A helical minibinder against a DUF4251 domain-containing protein

The starting design was a 67-residue minibinder with two helices, the second lying across the strands and adjoining loops of its target, a DUF4251 domain-containing protein from Panacibacter. Nothing was tested at the bench: the structures and all effects on binding are computed.

Target sequence: MKTNLSFAIILLVCLPFSNYAQDNAVDTTNLTPLAKMLLNHTYQFTATYVQPMSGRQKNVTGDNYTFKVDKDLVEADLPYFGKSTSAPIGTTDVGMKFTSKDFAYNSQTLTKSREQIIIKPKDVSDIQEIYLIVYPGGTADLRITSNSRQTISYQGNITALKPVK

Starting binder: QNQQFEELLDELEELARDFLNFILRMQERLDRQAPQLGPEERIRIQQQINNLFLMYWMMEDFIRAQQ

Predicted structure:
Amino acid sequence: MKTNLSFAIILLVCLPFSNYAQDNAVDTTNLTPLAKMLLNHTYQFTATYVQPMSGRQKNVTGDNYTFKVDKDLVEADLPYFGKSTSAPIGTTDVGMKFTSKDFAYNSQTLTKSREQIIIKPKDVSDIQEIYLIVYPGGTADLRITSNSRQTISYQGNITALKPVK
Amino acid sequence: QNQQFEELLDELEELARDFLNFILRMQERLDRQAPQLGPEERIRIQQQINNLFLMYWMMEDFIRAQQ
């Protein structure tokens, strides 16, 4: 019985998507270093925790798992724990690793200075969307949807981009 | 004044949990049925489930921002 009411409320929460078009006349002289990195599309997410769709969260602090945005390049080098909808030969987890040079990038500033970023690769067939939310202190949540594997979430921090060749 | 808003947030949190449980049941069903589906149909269904997860995450982020 609650299911139909649930869908109606969910649609209301999704309405903010229509606000993606923003004027480029933003004054950038007083932005924080974090805001400048996000605006310039030059930043790195470093994972500290991995949350599979089902199962326990895993601490990966110090393992140098990253998601990098460098203008027209996106690179993921992240762990993966979860099930595949295609059962590949071999059970070894190969991680969440990909590079994209052709993607849609949409960002929106939310209340309390959070930044919502949605990236849709066009040249990585297994990856549907990358959903990143960045908090004003530099912590962030990163969620990745895949066409062939269960979705996965990461917690971590945004820092200055280390050079990508 | 804020008590009515907090009660609506509590209801929204419950709704979000129910929605997540629904999505997880849909994913489990697809995982069970995947060997019997063509690859294109499996991907199409997975993409729809993924869209539901995106809606859930936006809902979760909205709730968290109100706290």

In the middle of helix 2, F53, L54, W57 and M58 covered a patch formed by the target's M53, Y131, R143, T145 and T151. On one side, the binder's Q47, N50 and N51 hydrogen-bonded to the target's Q128 or its S146–N147 stretch. On the other, E60 and D61 paired with target R143, and R64 with target D141. Helix 1 made sparser contacts. Each round altered the best design so far, the template, and all replacements refer to the binder.

In the first round, L24Q/F53Y seemed to hurt predicted binding badly. Both original side chains had rested against the target's M53, and F53 also against T151. The variant could not be placed reliably. Each replacement brought a polar group toward the methionine, a plausible cost, though their effects could not be separated.

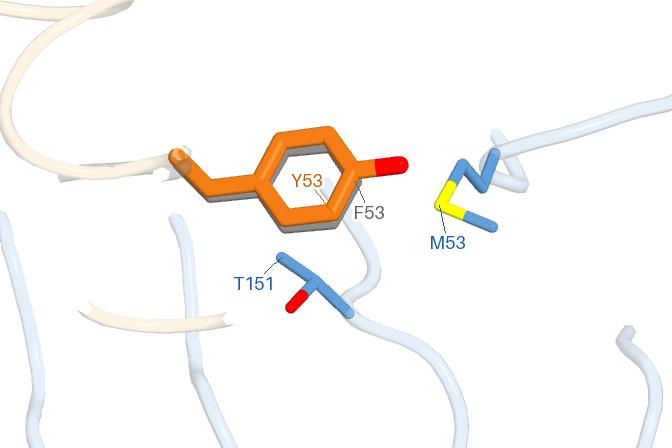
F53Y beside target M53 and T151, with the old side chain gray, the new one orange and target residues blue. Here and below, any dashes link polar atoms that lie close in one sampled model; only those that persist from model to model count as bonds in the text.

Compared with the template, Q27K/E60L showed a large loss of predicted affinity. Q27 had lain against target M53, and E60 had formed a salt bridge with target R143. No dependable pose emerged, but leucine cannot keep that ion pair, and lysine may suit a methionine neighbor poorly.

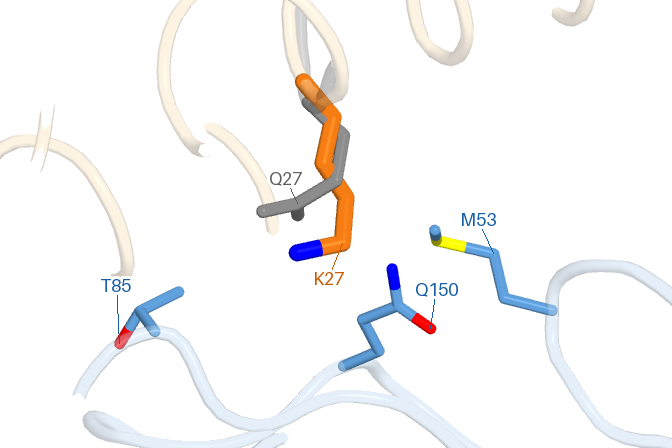
Q27K laid onto the earlier design's pose, near target M53, T85 and Q150.

F53Y/W57L was worth a look because it severely impaired modelled binding. Y53 kept the phenylalanine's partners, but where W57 had spanned the target's Y131, R143, T145 and T151, leucine reached only R143. The binder's Q47 and N50 also let go of target Q128, while new contacts formed with target R149 and Q150. Leucine probably left the central patch underfilled, though the tyrosine may have contributed.

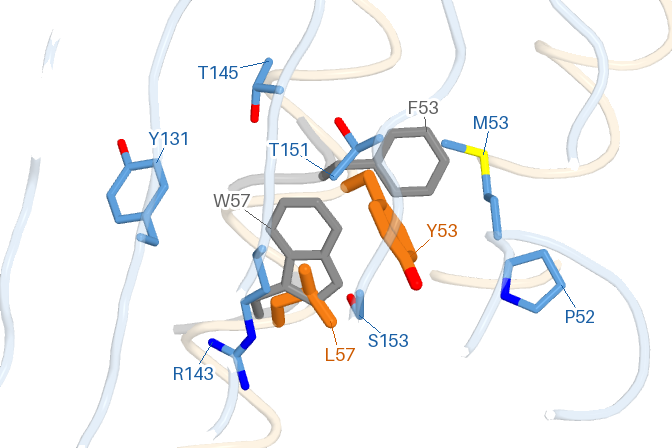
W57L and F53Y with target M53, Y131, R143, T145 and T151.

F22I/I43N appeared to do serious harm to predicted binding, leaving the pose uncertain. F22, in helix 1, had no steady target contact, while I43, early in helix 2, had leaned on target N147. Losing that nonpolar contact or disturbing the binder's own packing could have been responsible.

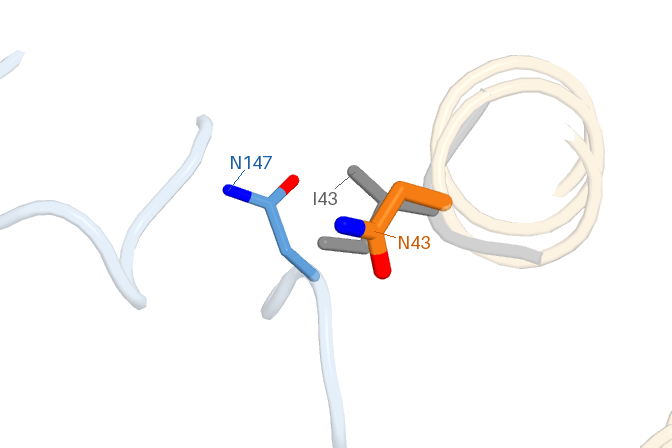
I43N laid onto the earlier design's pose, next to target N147.

Against the template, Q47L/E60S lost a great deal of computed affinity and had no trustworthy placement. Leucine could not reproduce Q47's hydrogen bond to target N147, and serine could not replace E60's charge opposite target R143. The pair may thus have loosened both flanks of the central patch.

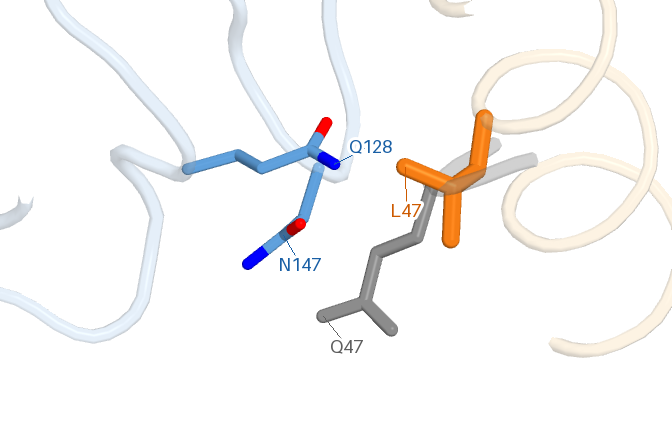
Q47L with target Q128 and N147.

L30V/D31L, in helix 1, sharply weakened modelled binding. Position 30 made no steady target contact either way, while position 31 exchanged a hydrogen bond to target Q150 for nonpolar contact with target K83 and T85. The binder's E28 gained a salt bridge to K83, but E60 lost its bridge to target R143 and D61 its packing against target Y131. These mixed changes did not clearly explain so large a drop.

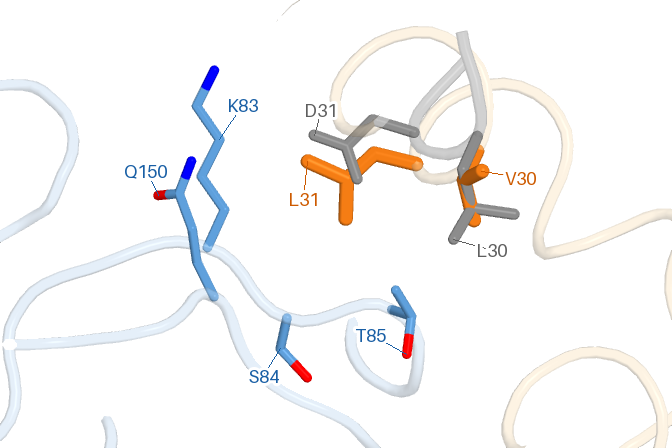
D31L and L30V near target K83, S84, T85 and Q150.

F22W/F62I seemed very damaging to predicted binding, and the complex was poorly defined. Neither phenylalanine, one in each helix, had touched the target consistently, so the contacts offered no explanation.

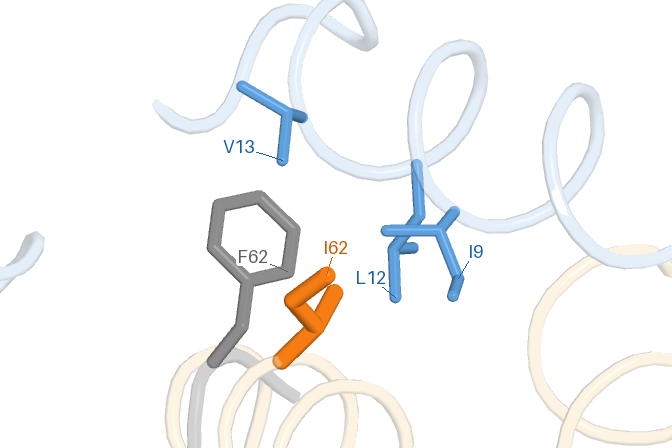
F62I with target I9, L12 and V13.

Relative to the template, W57F/M59F showed a gain in predicted affinity. F57 kept the tryptophan's contacts with target Y131, R143 and T151, giving up T145 and adding M53. Position 59, previously without a steady partner, now met I10 and V13 in the target's hydrophobic N-terminal segment, and the binder's Q27 moved from target M53 to Q150. A smaller aromatic ring may have fitted the patch better, or the added hydrophobic contact may have helped. Both replacements were carried forward.

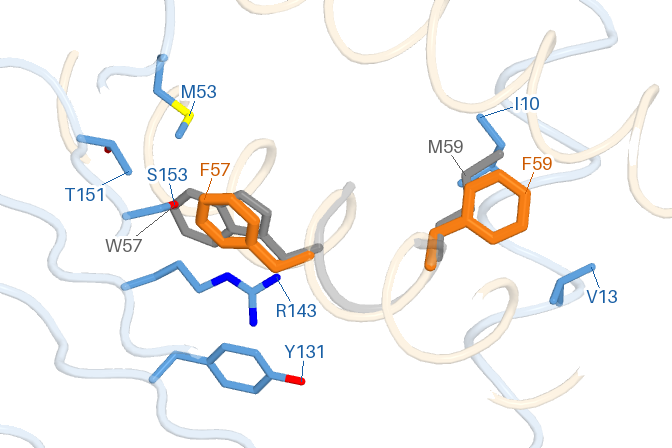
W57F and M59F with target I10, V13, M53, Y131, R143 and T151.

R42N/F53V greatly impaired computed binding to the target, and no clear pose remained. In the new template, R42 had hydrogen-bonded to the backbone of target N147, and F53 still lay on target M53 and T151. Both new side chains were shorter and may have fallen short of those partners.

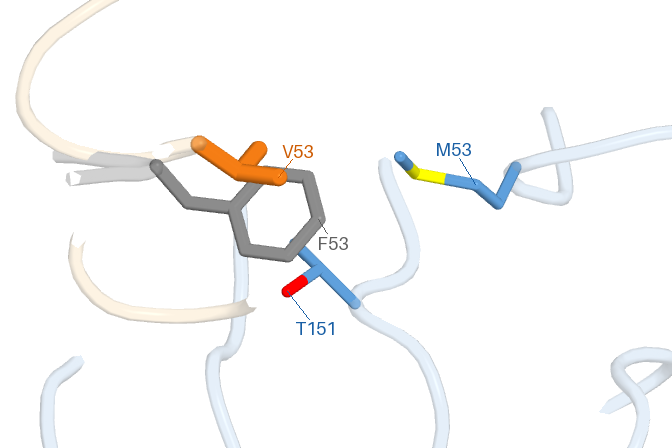
F53V with target M53 and T151.

F19R/F53D was predicted to hurt considerably. F19, in helix 1, had rested on the target's F7 and I10, and F53 on its M53 and T151. The variant's position was unresolved, but putting charges at these largely nonpolar contacts would probably carry a desolvation cost.

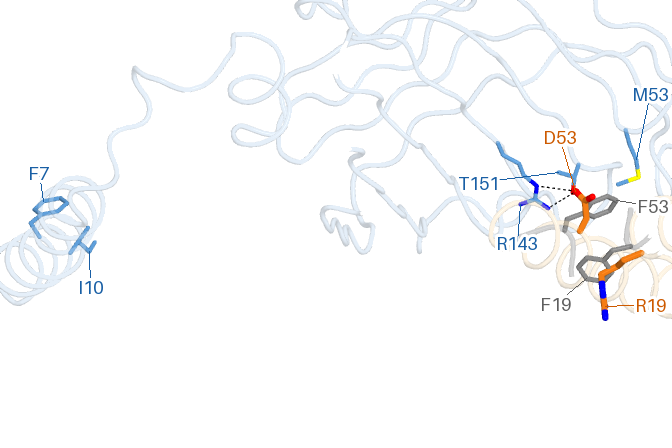
F53D and F19R with target F7, I10, M53, R143 and T151.

Beside the template, L15M/Q47H showed a steep fall in predicted affinity, with no reliable docking. L15, in helix 1, had touched target S6 and I9. Methionine is a mild substitute there, and the rigid histidine may have missed Q47's hydrogen bond to target N147, though either could have been at fault.

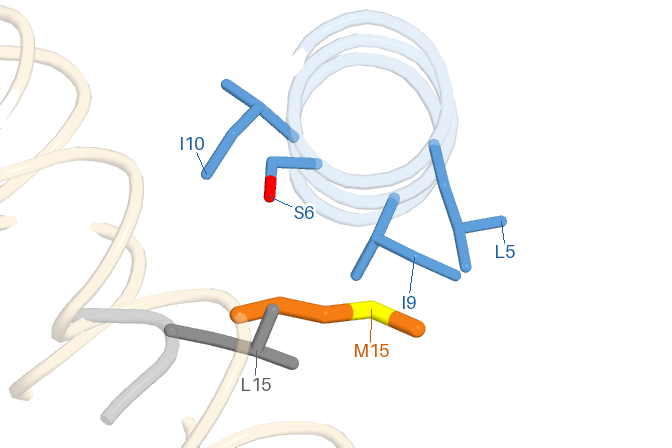
L15M with target L5, S6, I9 and I10.

D31L/Q47R was worth a look because it improved modelled binding. L31 again traded the bond to target Q150 for contact with K83 and T85, and the binder's L30 and A34 settled against T85 too. R47 preserved the glutamine's contact with target Q128 and hydrogen bond to N147, and also lay along N147, as suits a long, flexible donor. D31L had earlier been part of a large loss, so its partner replacement or the changed template apparently mattered. This pair joined the template.

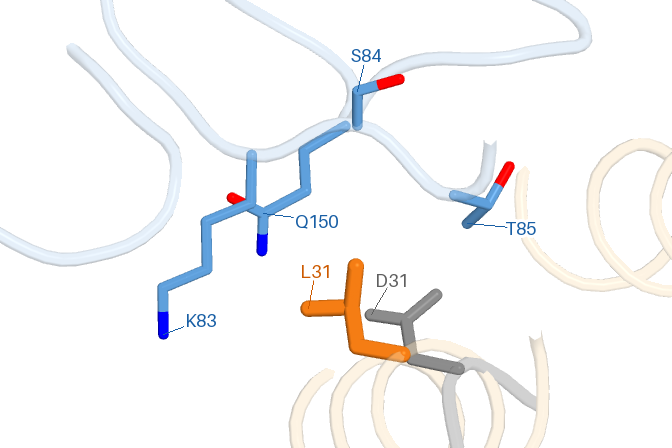
D31L with target K83, S84, T85 and Q150.

Q27L/F62Y seemed to weaken predicted binding drastically, and the binder's placement became doubtful. Q27 had lain against target Q150, a polar neighbor that may favor an amide over leucine. F62 had no steady target contact to account for any effect of its replacement.

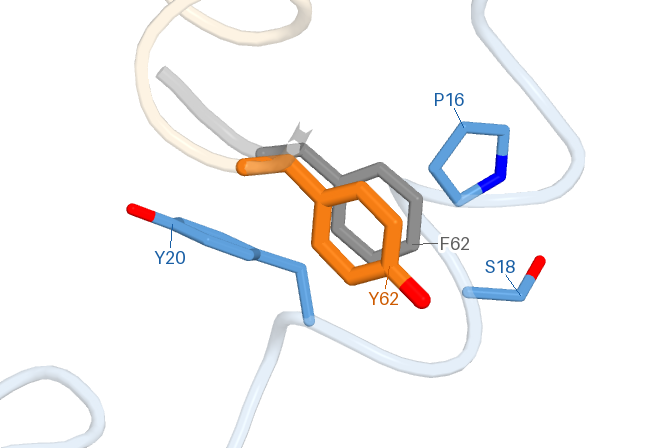
F62Y with target P16, S18 and Y20.

In comparison with the template, R42P/M58I lost predicted affinity. R42 had by then been hydrogen-bonded to the backbone of target T85, whereas proline only grazed T85 and S86. I58 kept the methionine's contact with target Y131 and added F17, but the binder's I43 lost target N147 and L54 lost target T145. Proline lacks a hydrogen-bond donor and may also have distorted the early part of helix 2.

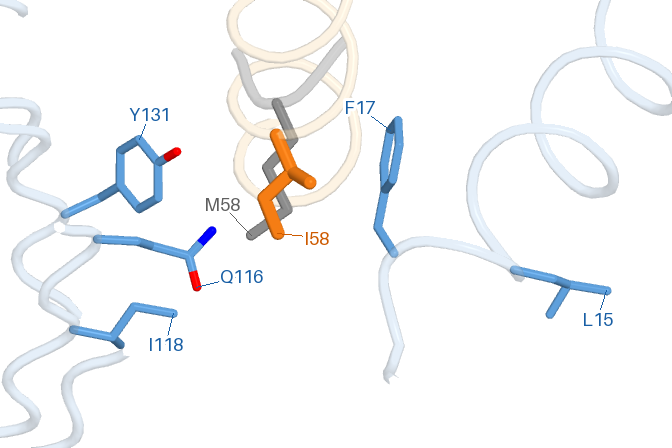
M58I with target L15, F17, Q116, I118 and Y131.

L54N/F57A heavily impaired computed binding and left no credible pose. L54 had contacted target E129 and T145, and F57 had covered M53, Y131, R143 and T151. A polar amide and a methyl group probably left too little nonpolar surface at the center of the interface.

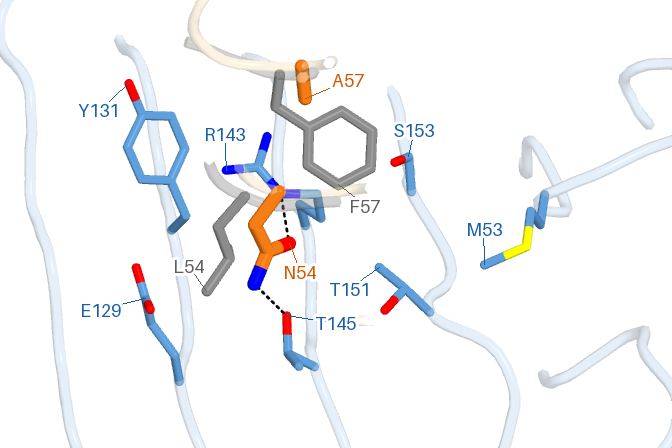
F57A and L54N with target M53, E129, Y131, R143, T145 and T151.

R42K/L54D appeared to hurt predicted binding severely, and this complex could not be settled either. Lysine kept the charge of R42 but not necessarily its bond to the target's T85 backbone. Aspartate would have put a negative charge beside target E129 in place of a hydrophobic contact, the likelier problem on chemical grounds.

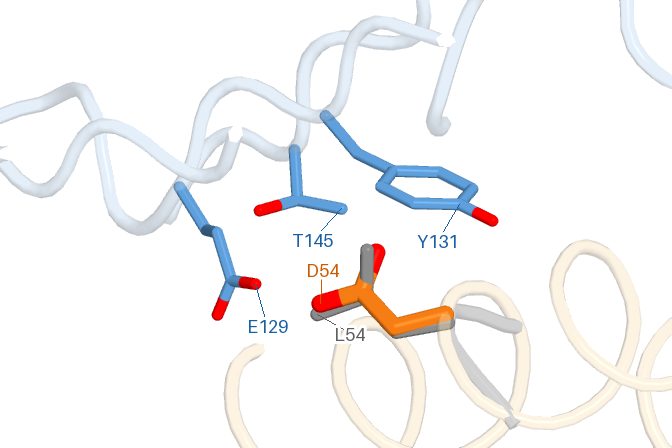
L54D laid onto the earlier design's pose, near target E129, Y131 and T145.

Compared with the template, L31K/L54I gained predicted affinity. K31 had no steady target contact, and the hold of the binder's L30, L31 and A34 on target T85 disappeared, as did R47's packing along target N147. I54 kept target E129 and T145 and added Y131. The branched side chain may have fitted the strands more closely, although it was not tried alone. Both replacements were kept.

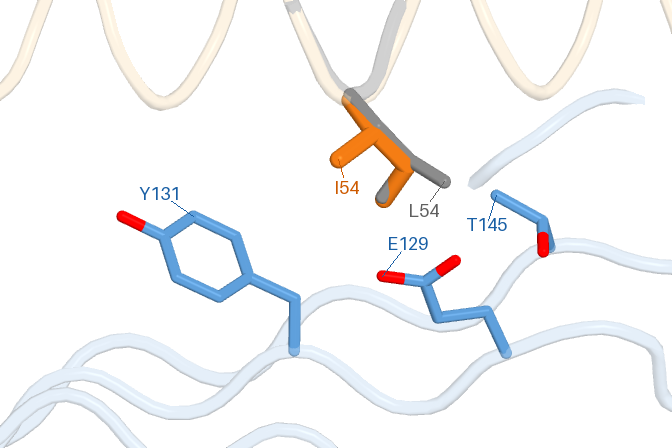
L54I with target E129, Y131 and T145.

That variant was the best overall, carrying D31K/Q47R/L54I/W57F/M59F relative to the start. It was predicted to bind far better than the starting design, with a confidently modelled interface.

Final binder: QNQQFEELLDELEELARDFLNFILRMQERLKRQAPQLGPEERIRIQRQINNLFIMYFMFEDFIRAQQ

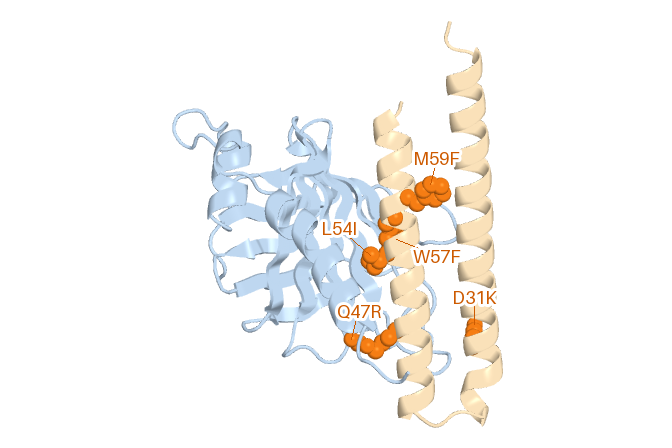
The final complex, with the target pale blue, the binder pale orange and side chains that differ from the start as orange spheres.

For this target, the predictions favored a helix with a hydrophobic center and polar flanks, with the caveat that replacements always came in pairs. At the center, they favored phenylalanine at binder positions 53 and 57, over target M53, T151, Y131 and R143, and an aliphatic side chain at 54, with isoleucine in the best design and M58 beside it on Y131. One flank used a long hydrogen-bond donor at 47, with N50 and N51, to engage target Q128, S146 and N147, supported by R42 and I43. On the other, D61 paired with target R143 and R64 with target D141, though N50, N51, D61 and R64 were never varied. Positions 31 and 59 made no steady contact in the final model.

The predictions argued against small or charged residues at 53, polar ones at 54, nonaromatic ones at 57, and leucine or histidine at 47. Every variant that replaced the binder's F53, R42, Q27, E60, F22 or F62 also fared worse, so the models favored leaving these alone, even where no direct contact explained why.